# Side-chain swaps in an antibody Fv against a bacterial apoptosis-inducing membrane protein

The binder, an antibody Fv, covers a stretch of β-sheet, the adjoining loops and part of a helix on an apoptosis-inducing membrane protein from Pseudomonadota. This surface mixes leucine and tyrosine side chains with acidic groups and exposed backbone. All structures and effects on binding described here come from computation, and none has been measured.

Target sequence, possibly a single domain of the protein: MAKYITLDTANDGNVHINTDQILYAETASSTAGDIYLSNGTHKLTVTGTGLTSGFAENVNTALVTAAETSWTNAAVAVSKDGGLVFTSIAIGTV

Starting Fv: VH: QVQLQQSGDDLVKPGASVKLSCKASGYTFTNHSMDWIKQRPGQGLEWIGRILTLVGYAYYNEIFKGKATLTVDISSSTAYIQLSSLSSEDSAVYFCARRSSDGYSLGYWGQGTSVTVSS VL: DIQMTQSPASLSASVGETVTITCRTSGDIDKELAWYQQKQGKSPQLLVYNANNLMDGVPSRFSGSGSVTQYTLKISSLQPEDFGNYYCQHYYKLPLTFGGGTKVEIK

Numbering is sequential along each chain and follows no antibody scheme. At the start, CDR-H1 follows the target strand carrying Tyr24, Glu26 and Thr27, while CDR-H2 covers target Leu23, Tyr24 and Tyr36. CDR-H3 reaches target Ser30 and Asp34, and CDR-L3 meets the target's terminal Val94. Each design is built on, and compared with, the best one so far, called the parent.

## 1. Heavy-chain R50F and L54V

In CDR-H2, heavy-chain Arg50 grazes target Tyr36, and Leu54 rests against target Tyr24. Swapping them for phenylalanine and valine is strongly disfavored by the calculation. No reliable binding pose emerges. Valine may be too short to cover the tyrosine ring, and phenylalanine lacks arginine's polar tip, but the two effects cannot be separated.

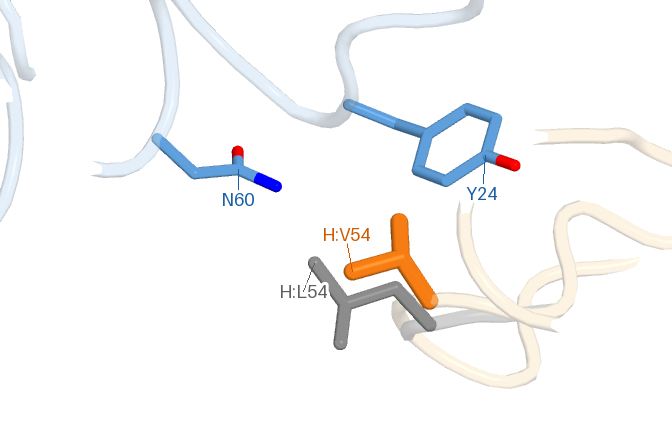
Heavy-chain L54V, overlaid on the parent's pose near target Tyr24 and Asn60, with the old side chain gray, the new one orange and target residues blue. In every panel, a dashed line is a polar contact in that particular model; a bond that most other predictions lack is treated as absent in the text.

## 2. Heavy-chain S33G

Heavy-chain Ser33, in CDR-H1, hydrogen-bonds to target Glu26 through both backbone and side chain. The glycine design comes out far behind in the prediction and cannot be placed with confidence. Glycine removes a hydroxyl well suited to a carboxylate partner and may also loosen the loop.

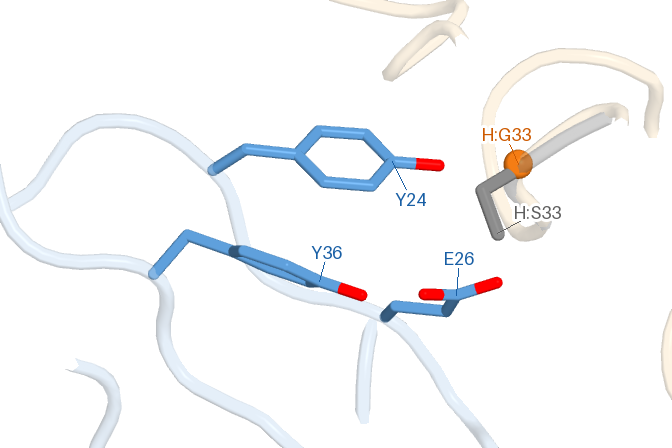
Heavy-chain S33G, overlaid on the parent's pose, with target Tyr24, Glu26 and Tyr36.

## 3. Heavy-chain S101Y

Heavy-chain Ser101, in CDR-H3, pairs its backbone with that of target Ser30. A swap to tyrosine is predicted to be harmless but no real help, so the parent stays. The backbone bond survives, and the ring adds contact with target Thr52. A bond made by the main chain can plausibly tolerate quite different side chains.

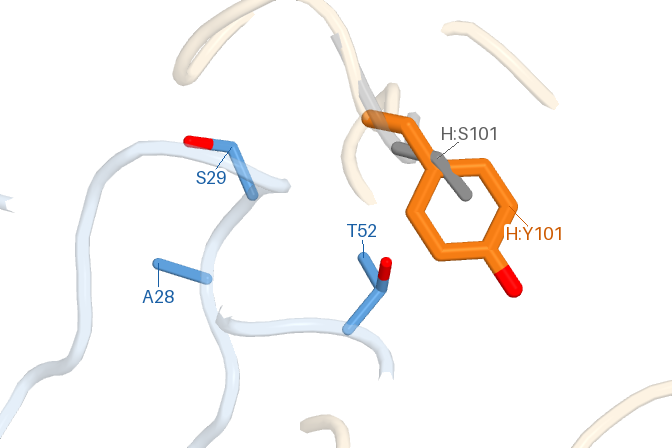
Heavy-chain S101Y with target Ala28, Ser29 and Thr52.

## 4. Heavy-chain S33A and L54Y

Alanine replaces heavy-chain Ser33, the partner of target Glu26, and tyrosine replaces Leu54, which lies on target Tyr24. The pair is predicted to be very harmful, and the docking becomes uncertain. Alanine, like glycine, has no hydroxyl to offer, and tyrosine may crowd its neighbor. Either could be responsible.

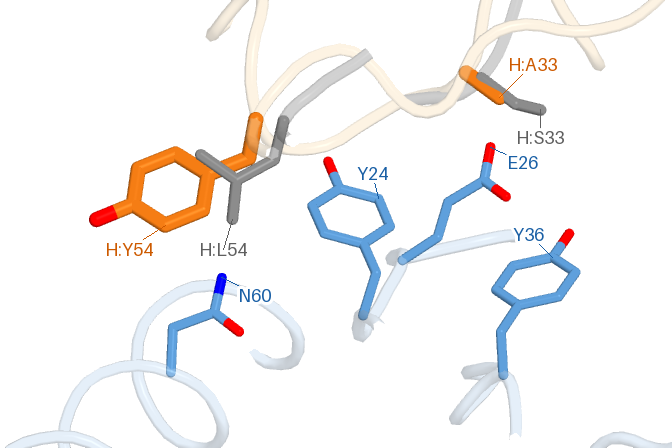
Heavy-chain L54Y and S33A with target Tyr24, Glu26, Tyr36 and Asn60.

## 5. Heavy-chain S101D and D102S

These swaps exchange two CDR-H3 neighbors: heavy-chain Ser101, backbone-bonded to target Ser30, and Asp102, which brushes target Ser29. The calculation favors the design, and it becomes the parent.

Asp101 keeps the backbone bond and adds contact with target Thr52, while Ser102 stays at the margin. Heavy-chain Ser33 also gains a backbone hydrogen bond to target Tyr24. Tyrosine reached Thr52 without benefit, so that contact is an unlikely explanation alone. Moving the charge may settle the loop, though neither swap can be credited individually.

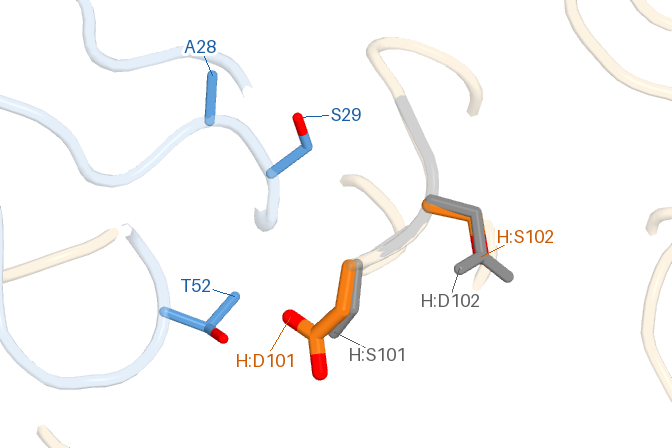
Heavy-chain S101D and D102S with target Ala28, Ser29 and Thr52.

## 6. Heavy-chain L54I

Heavy-chain Leu54, lying against target Tyr24, changes to its isomer isoleucine. The prediction puts this design far behind, with no dependable pose. Size and hydrophobicity are preserved, which points to shape: branching next to the backbone may suit neither the loop nor the tyrosine face.

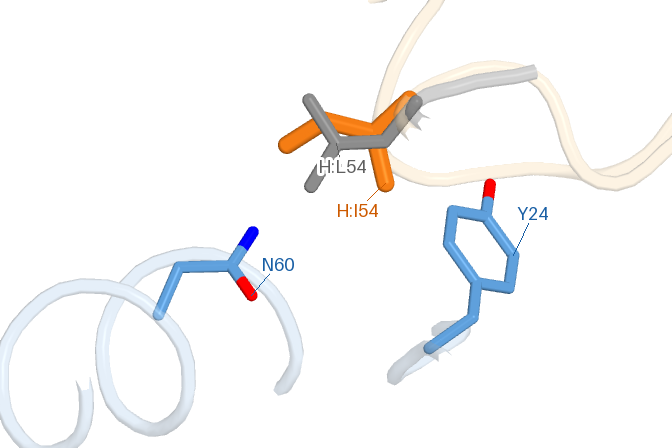
Heavy-chain L54I with target Tyr24 and Asn60.

## 7. Light-chain K93W

Light-chain Lys93, in CDR-L3, has only glancing contact with target Thr93 and Val94. Tryptophan here is strongly disfavored by the calculation. It does settle against target Thr93, so the contacts do not explain the loss. One possibility is that a positive charge is useful near the target's terminal carboxylate.

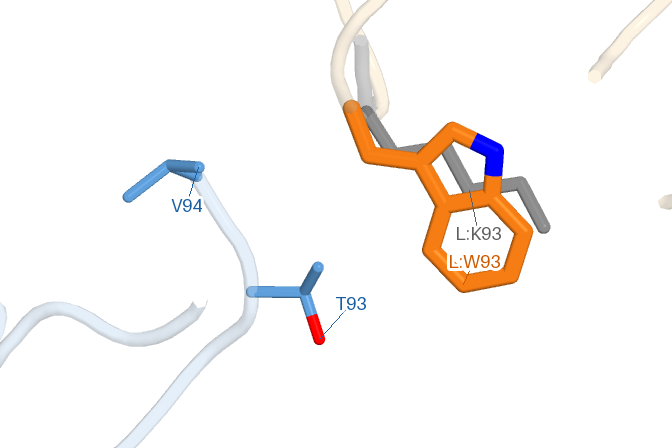
Light-chain K93W with target Thr93 and Val94.

## 8. Heavy-chain L52V and Y59F

Heavy-chain Leu52 nestles among target Leu23, Tyr24 and Tyr36. Heavy-chain Tyr59 contacts target Tyr36, Gly40 and Val94, and hydrogen-bonds to the Gly40 backbone. Trimming them to valine and phenylalanine is predicted to do great harm, and the complex has no well-defined arrangement. Valine could leave a gap in the hydrophobic patch, while phenylalanine cannot make the hydroxyl's bond.

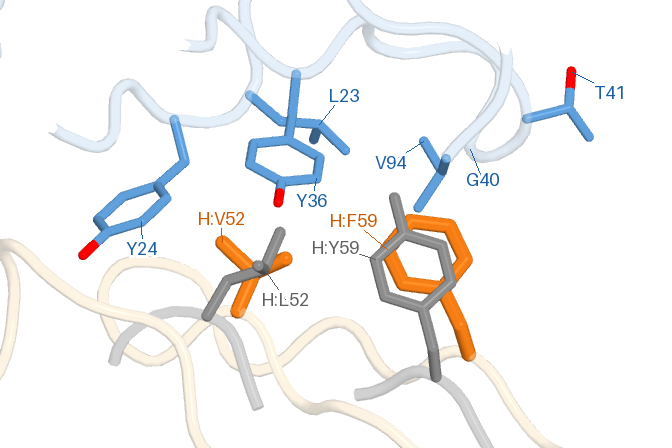
Heavy-chain Y59F and L52V with target Leu23, Tyr24, Tyr36, Gly40 and Val94.

## 9. Heavy-chain Y104F

In CDR-H3, heavy-chain Tyr104 lies against target Ala28, Ala32 and Asp34, and hydrogen-bonds to Asp34. With phenylalanine, the design falls far behind in the prediction and has no trustworthy pose. A ring without its hydroxyl may shield the aspartate from water while offering no bond in return.

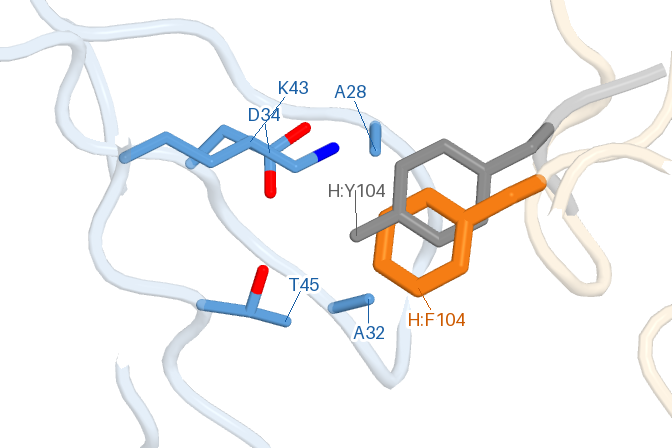
Heavy-chain Y104F with target Ala28, Ala32, Asp34, Lys43 and Thr45.

## 10. Heavy-chain S33E and L52F

Heavy-chain Ser33, now bonded to target Tyr24 as well as Glu26, becomes glutamate. Heavy-chain Leu52, amid target Leu23, Tyr24 and Tyr36, becomes phenylalanine. The calculation heavily disfavors the combination and finds no convincing placement. Glutamate would bring a like charge to Glu26, and the ring may overfill the leucine's space.

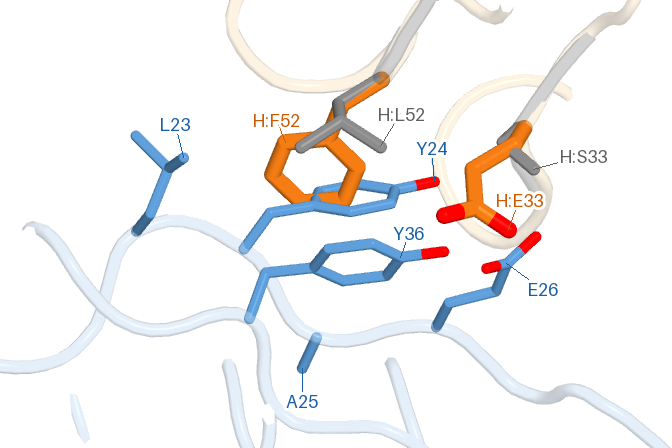
Heavy-chain L52F and S33E, overlaid on the parent's pose, with target Leu23, Tyr24, Glu26 and Tyr36.

## 11. Heavy-chain S33A and L52V

The same heavy-chain residues, Ser33 beside target Glu26 and Leu52 on the hydrophobic patch, change to alanine and valine. This too is predicted to be very harmful, leaving the pose unresolved. Every replacement for Ser33 has lacked its small hydroxyl-bearing side chain, which may suffice to explain the result. The share due to valine is unknown.

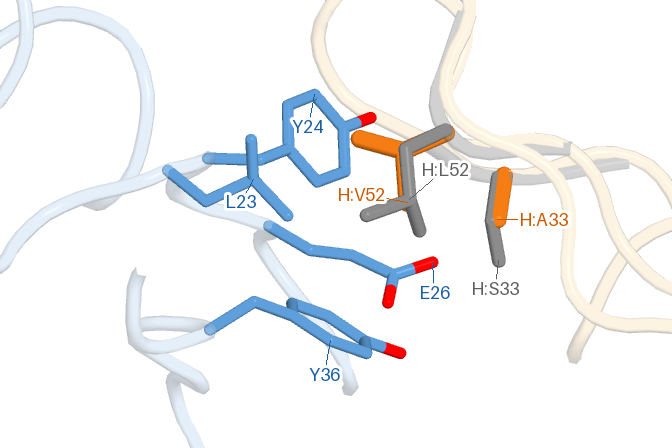
Heavy-chain L52V and S33A, overlaid on the parent's pose, with target Leu23, Tyr24, Glu26 and Tyr36.

## 12. Heavy-chain S100G and S105G

Two CDR-H3 serines become glycine: heavy-chain Ser100, which skims target Ala28, and Ser105, which has no persistent target contact. The design comes out ahead in the prediction and is the new parent.

Gly100 lightly touches target Ala28 and Ser29, and Gly105 remains out of contact. Elsewhere, heavy-chain Arg50 gains a hydrogen bond to target Tyr36. The benefit seems indirect, perhaps because glycine allows backbone angles that let the Fv seat better. Which swap matters is not established.

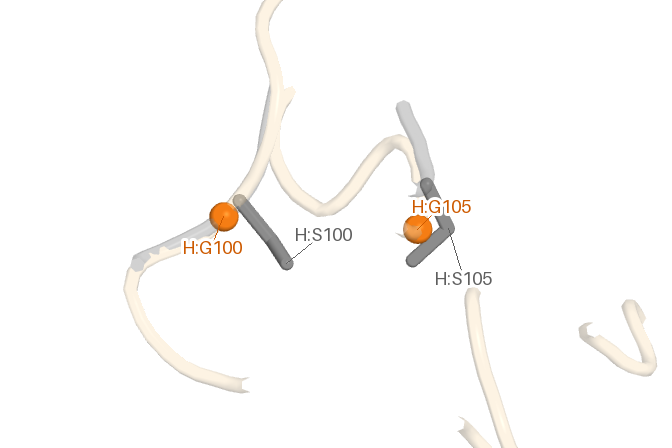
Heavy-chain S100G and S105G, with no target residue near enough to be drawn.

## 13. Heavy-chain R50I and L52F

Isoleucine replaces heavy-chain Arg50, now hydrogen-bonded to target Tyr36, and phenylalanine replaces Leu52, which contacts target Leu23, Tyr24 and Tyr36. The calculation strongly disfavors these swaps and yields no credible complex. Isoleucine cannot supply the hydrogen bond, and phenylalanine may again be too bulky, so the cause is ambiguous.

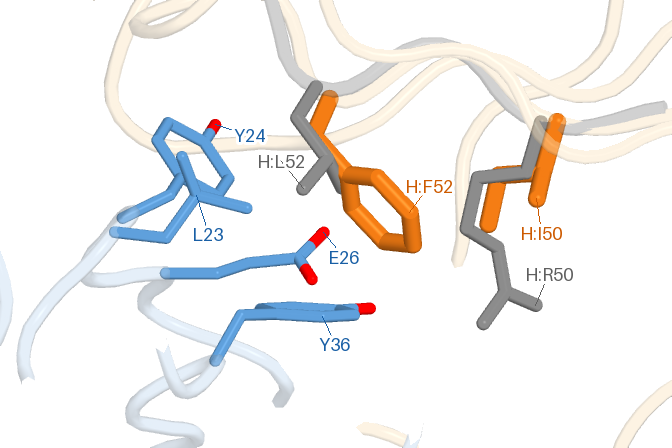
Heavy-chain L52F and R50I, overlaid on the parent's pose, with target Leu23, Tyr24, Glu26 and Tyr36.

## 14. Heavy-chain V55I

Heavy-chain Val55, in CDR-H2, sits against target Leu23. Lengthening it to isoleucine is predicted to be very harmful, and confidence in the pose is lost. The swap adds only one carbon, which suggests there is little spare room here.

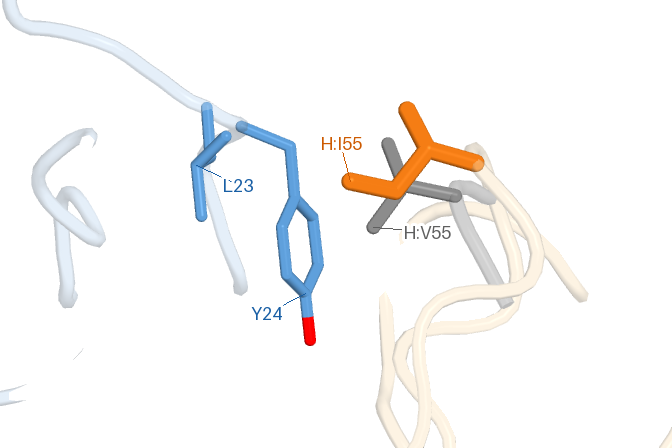
Heavy-chain V55I with target Leu23 and Tyr24.

## 15. Heavy-chain T53I and V55L

Heavy-chain Thr53, which hydrogen-bonds to target Tyr24, becomes isoleucine, and Val55, against target Leu23, becomes leucine. The design lands far behind in the prediction, without a settled binding mode. Both the lost hydroxyl and the extra bulk could contribute, the latter in keeping with design 14.

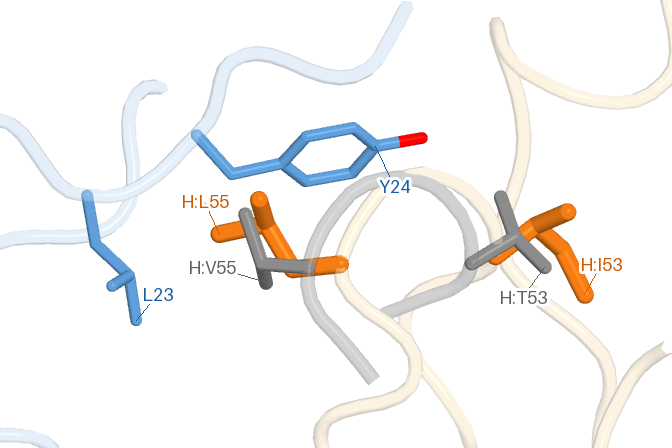
Heavy-chain V55L and T53I with target Leu23 and Tyr24.

## 16. Heavy-chain Y104G

This swap removes the whole side chain of heavy-chain Tyr104, which covers target Ala28, Ala32 and Asp34 and hydrogen-bonds to Asp34. It is predicted to be helpful and is carried forward.

Gly104 has no lasting contact with the target, but heavy-chain Arg99 now rests against target Ala28. Removing the ring may make room for that arginine and let water reach Asp34. Phenylalanine would have kept the bulk while losing the bond, which could reconcile the two results, although it was tried in an earlier parent.

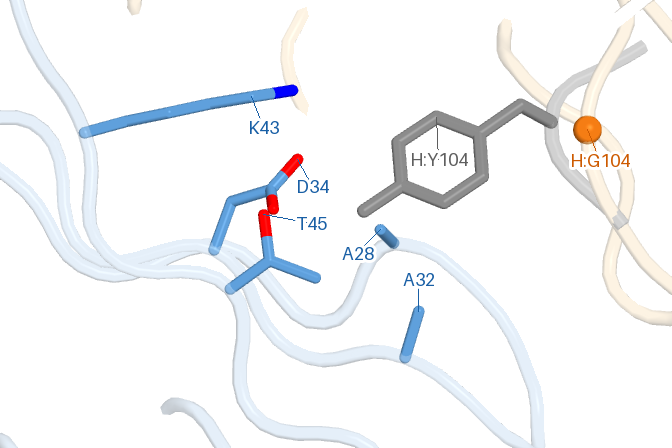
Heavy-chain Y104G with target Ala28, Ala32, Asp34, Lys43 and Thr45.

## 17. Heavy-chain R99N and D101L

Heavy-chain Arg99 forms salt bridges with target Glu26 and Asp34 and touches Ala28, despite the nearby positive charge of target Lys43. Heavy-chain Asp101 hydrogen-bonds to target Ser30 and contacts Thr52. Their replacement by asparagine and leucine is strongly disfavored by the calculation.

Asn99 bonds to the backbone of target Thr27, but the salt bridges are gone, and Leu101 retains only the Thr52 contact. Heavy-chain Asn31 and His32 also lose their hold on target Thr27. Leaving the acidic pair without a counter-charge is a likely cause, though the leucine may contribute.

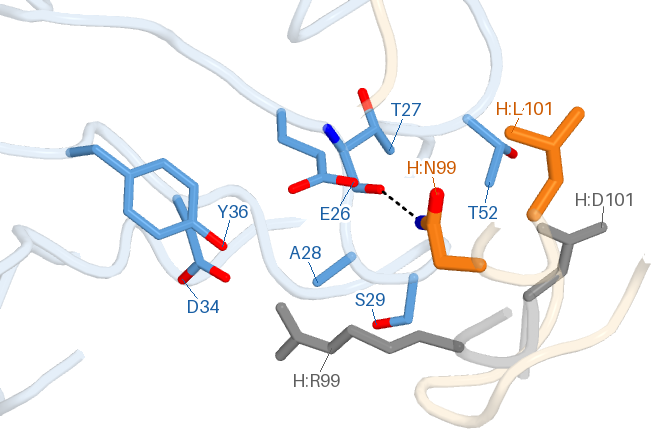
Heavy-chain R99N and D101L with target Glu26, Thr27, Ser29, Asp34 and Thr52.

## The resulting Fv

The best overall is design 16, which carries heavy-chain S100G, S101D, D102S, Y104G and S105G, all in CDR-H3. It comes out far ahead of the starting Fv in the prediction, and its interface is modelled with confidence.

Final sequences: VH: QVQLQQSGDDLVKPGASVKLSCKASGYTFTNHSMDWIKQRPGQGLEWIGRILTLVGYAYYNEIFKGKATLTVDISSSTAYIQLSSLSSEDSAVYFCARRGDSGGGLGYWGQGTSVTVSS VL: DIQMTQSPASLSASVGETVTITCRTSGDIDKELAWYQQKQGKSPQLLVYNANNLMDGVPSRFSGSGSVTQYTLKISSLQPEDFGNYYCQHYYKLPLTFGGGTKVEIK

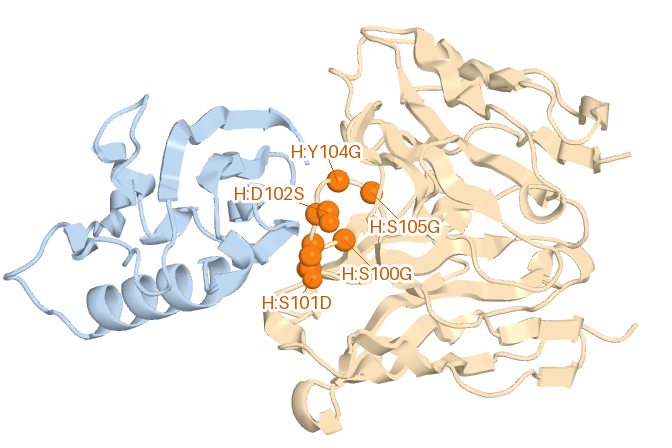
The final complex, with the target pale blue, the binder pale orange and side chains that differ from the start as orange spheres.

## What the target wants

The predictions favor a close-fitting CDR-H2 over target Leu23, Tyr24 and Tyr36, with leucine at heavy-chain 54 and valine at 55. Even isoleucine is disfavored at either position. Heavy-chain Leu52 and the hydrogen-bonding Arg50, Thr53 and Tyr59 also appear worth keeping, though each was changed only alongside another residue.

At the acidic site, the predictions favor a small hydroxyl at heavy-chain 33 for target Glu26 and, on less direct evidence, arginine at 99 to bridge Glu26 and Asp34. Heavy-chain Asn31 and His32 at target Thr27, and light-chain Leu94 at target Val94, also support the modelled interface but were never varied.

In CDR-H3, the calculation prefers glycine at heavy-chain 104, the glycine pair at 100 and 105, and Asp101 with Ser102, keeping the backbone bond to target Ser30. It argues against a bare phenyl ring beside target Asp34, tryptophan at light-chain 93, and added bulk in CDR-H2. On this surface, more contact does not by itself improve predicted binding.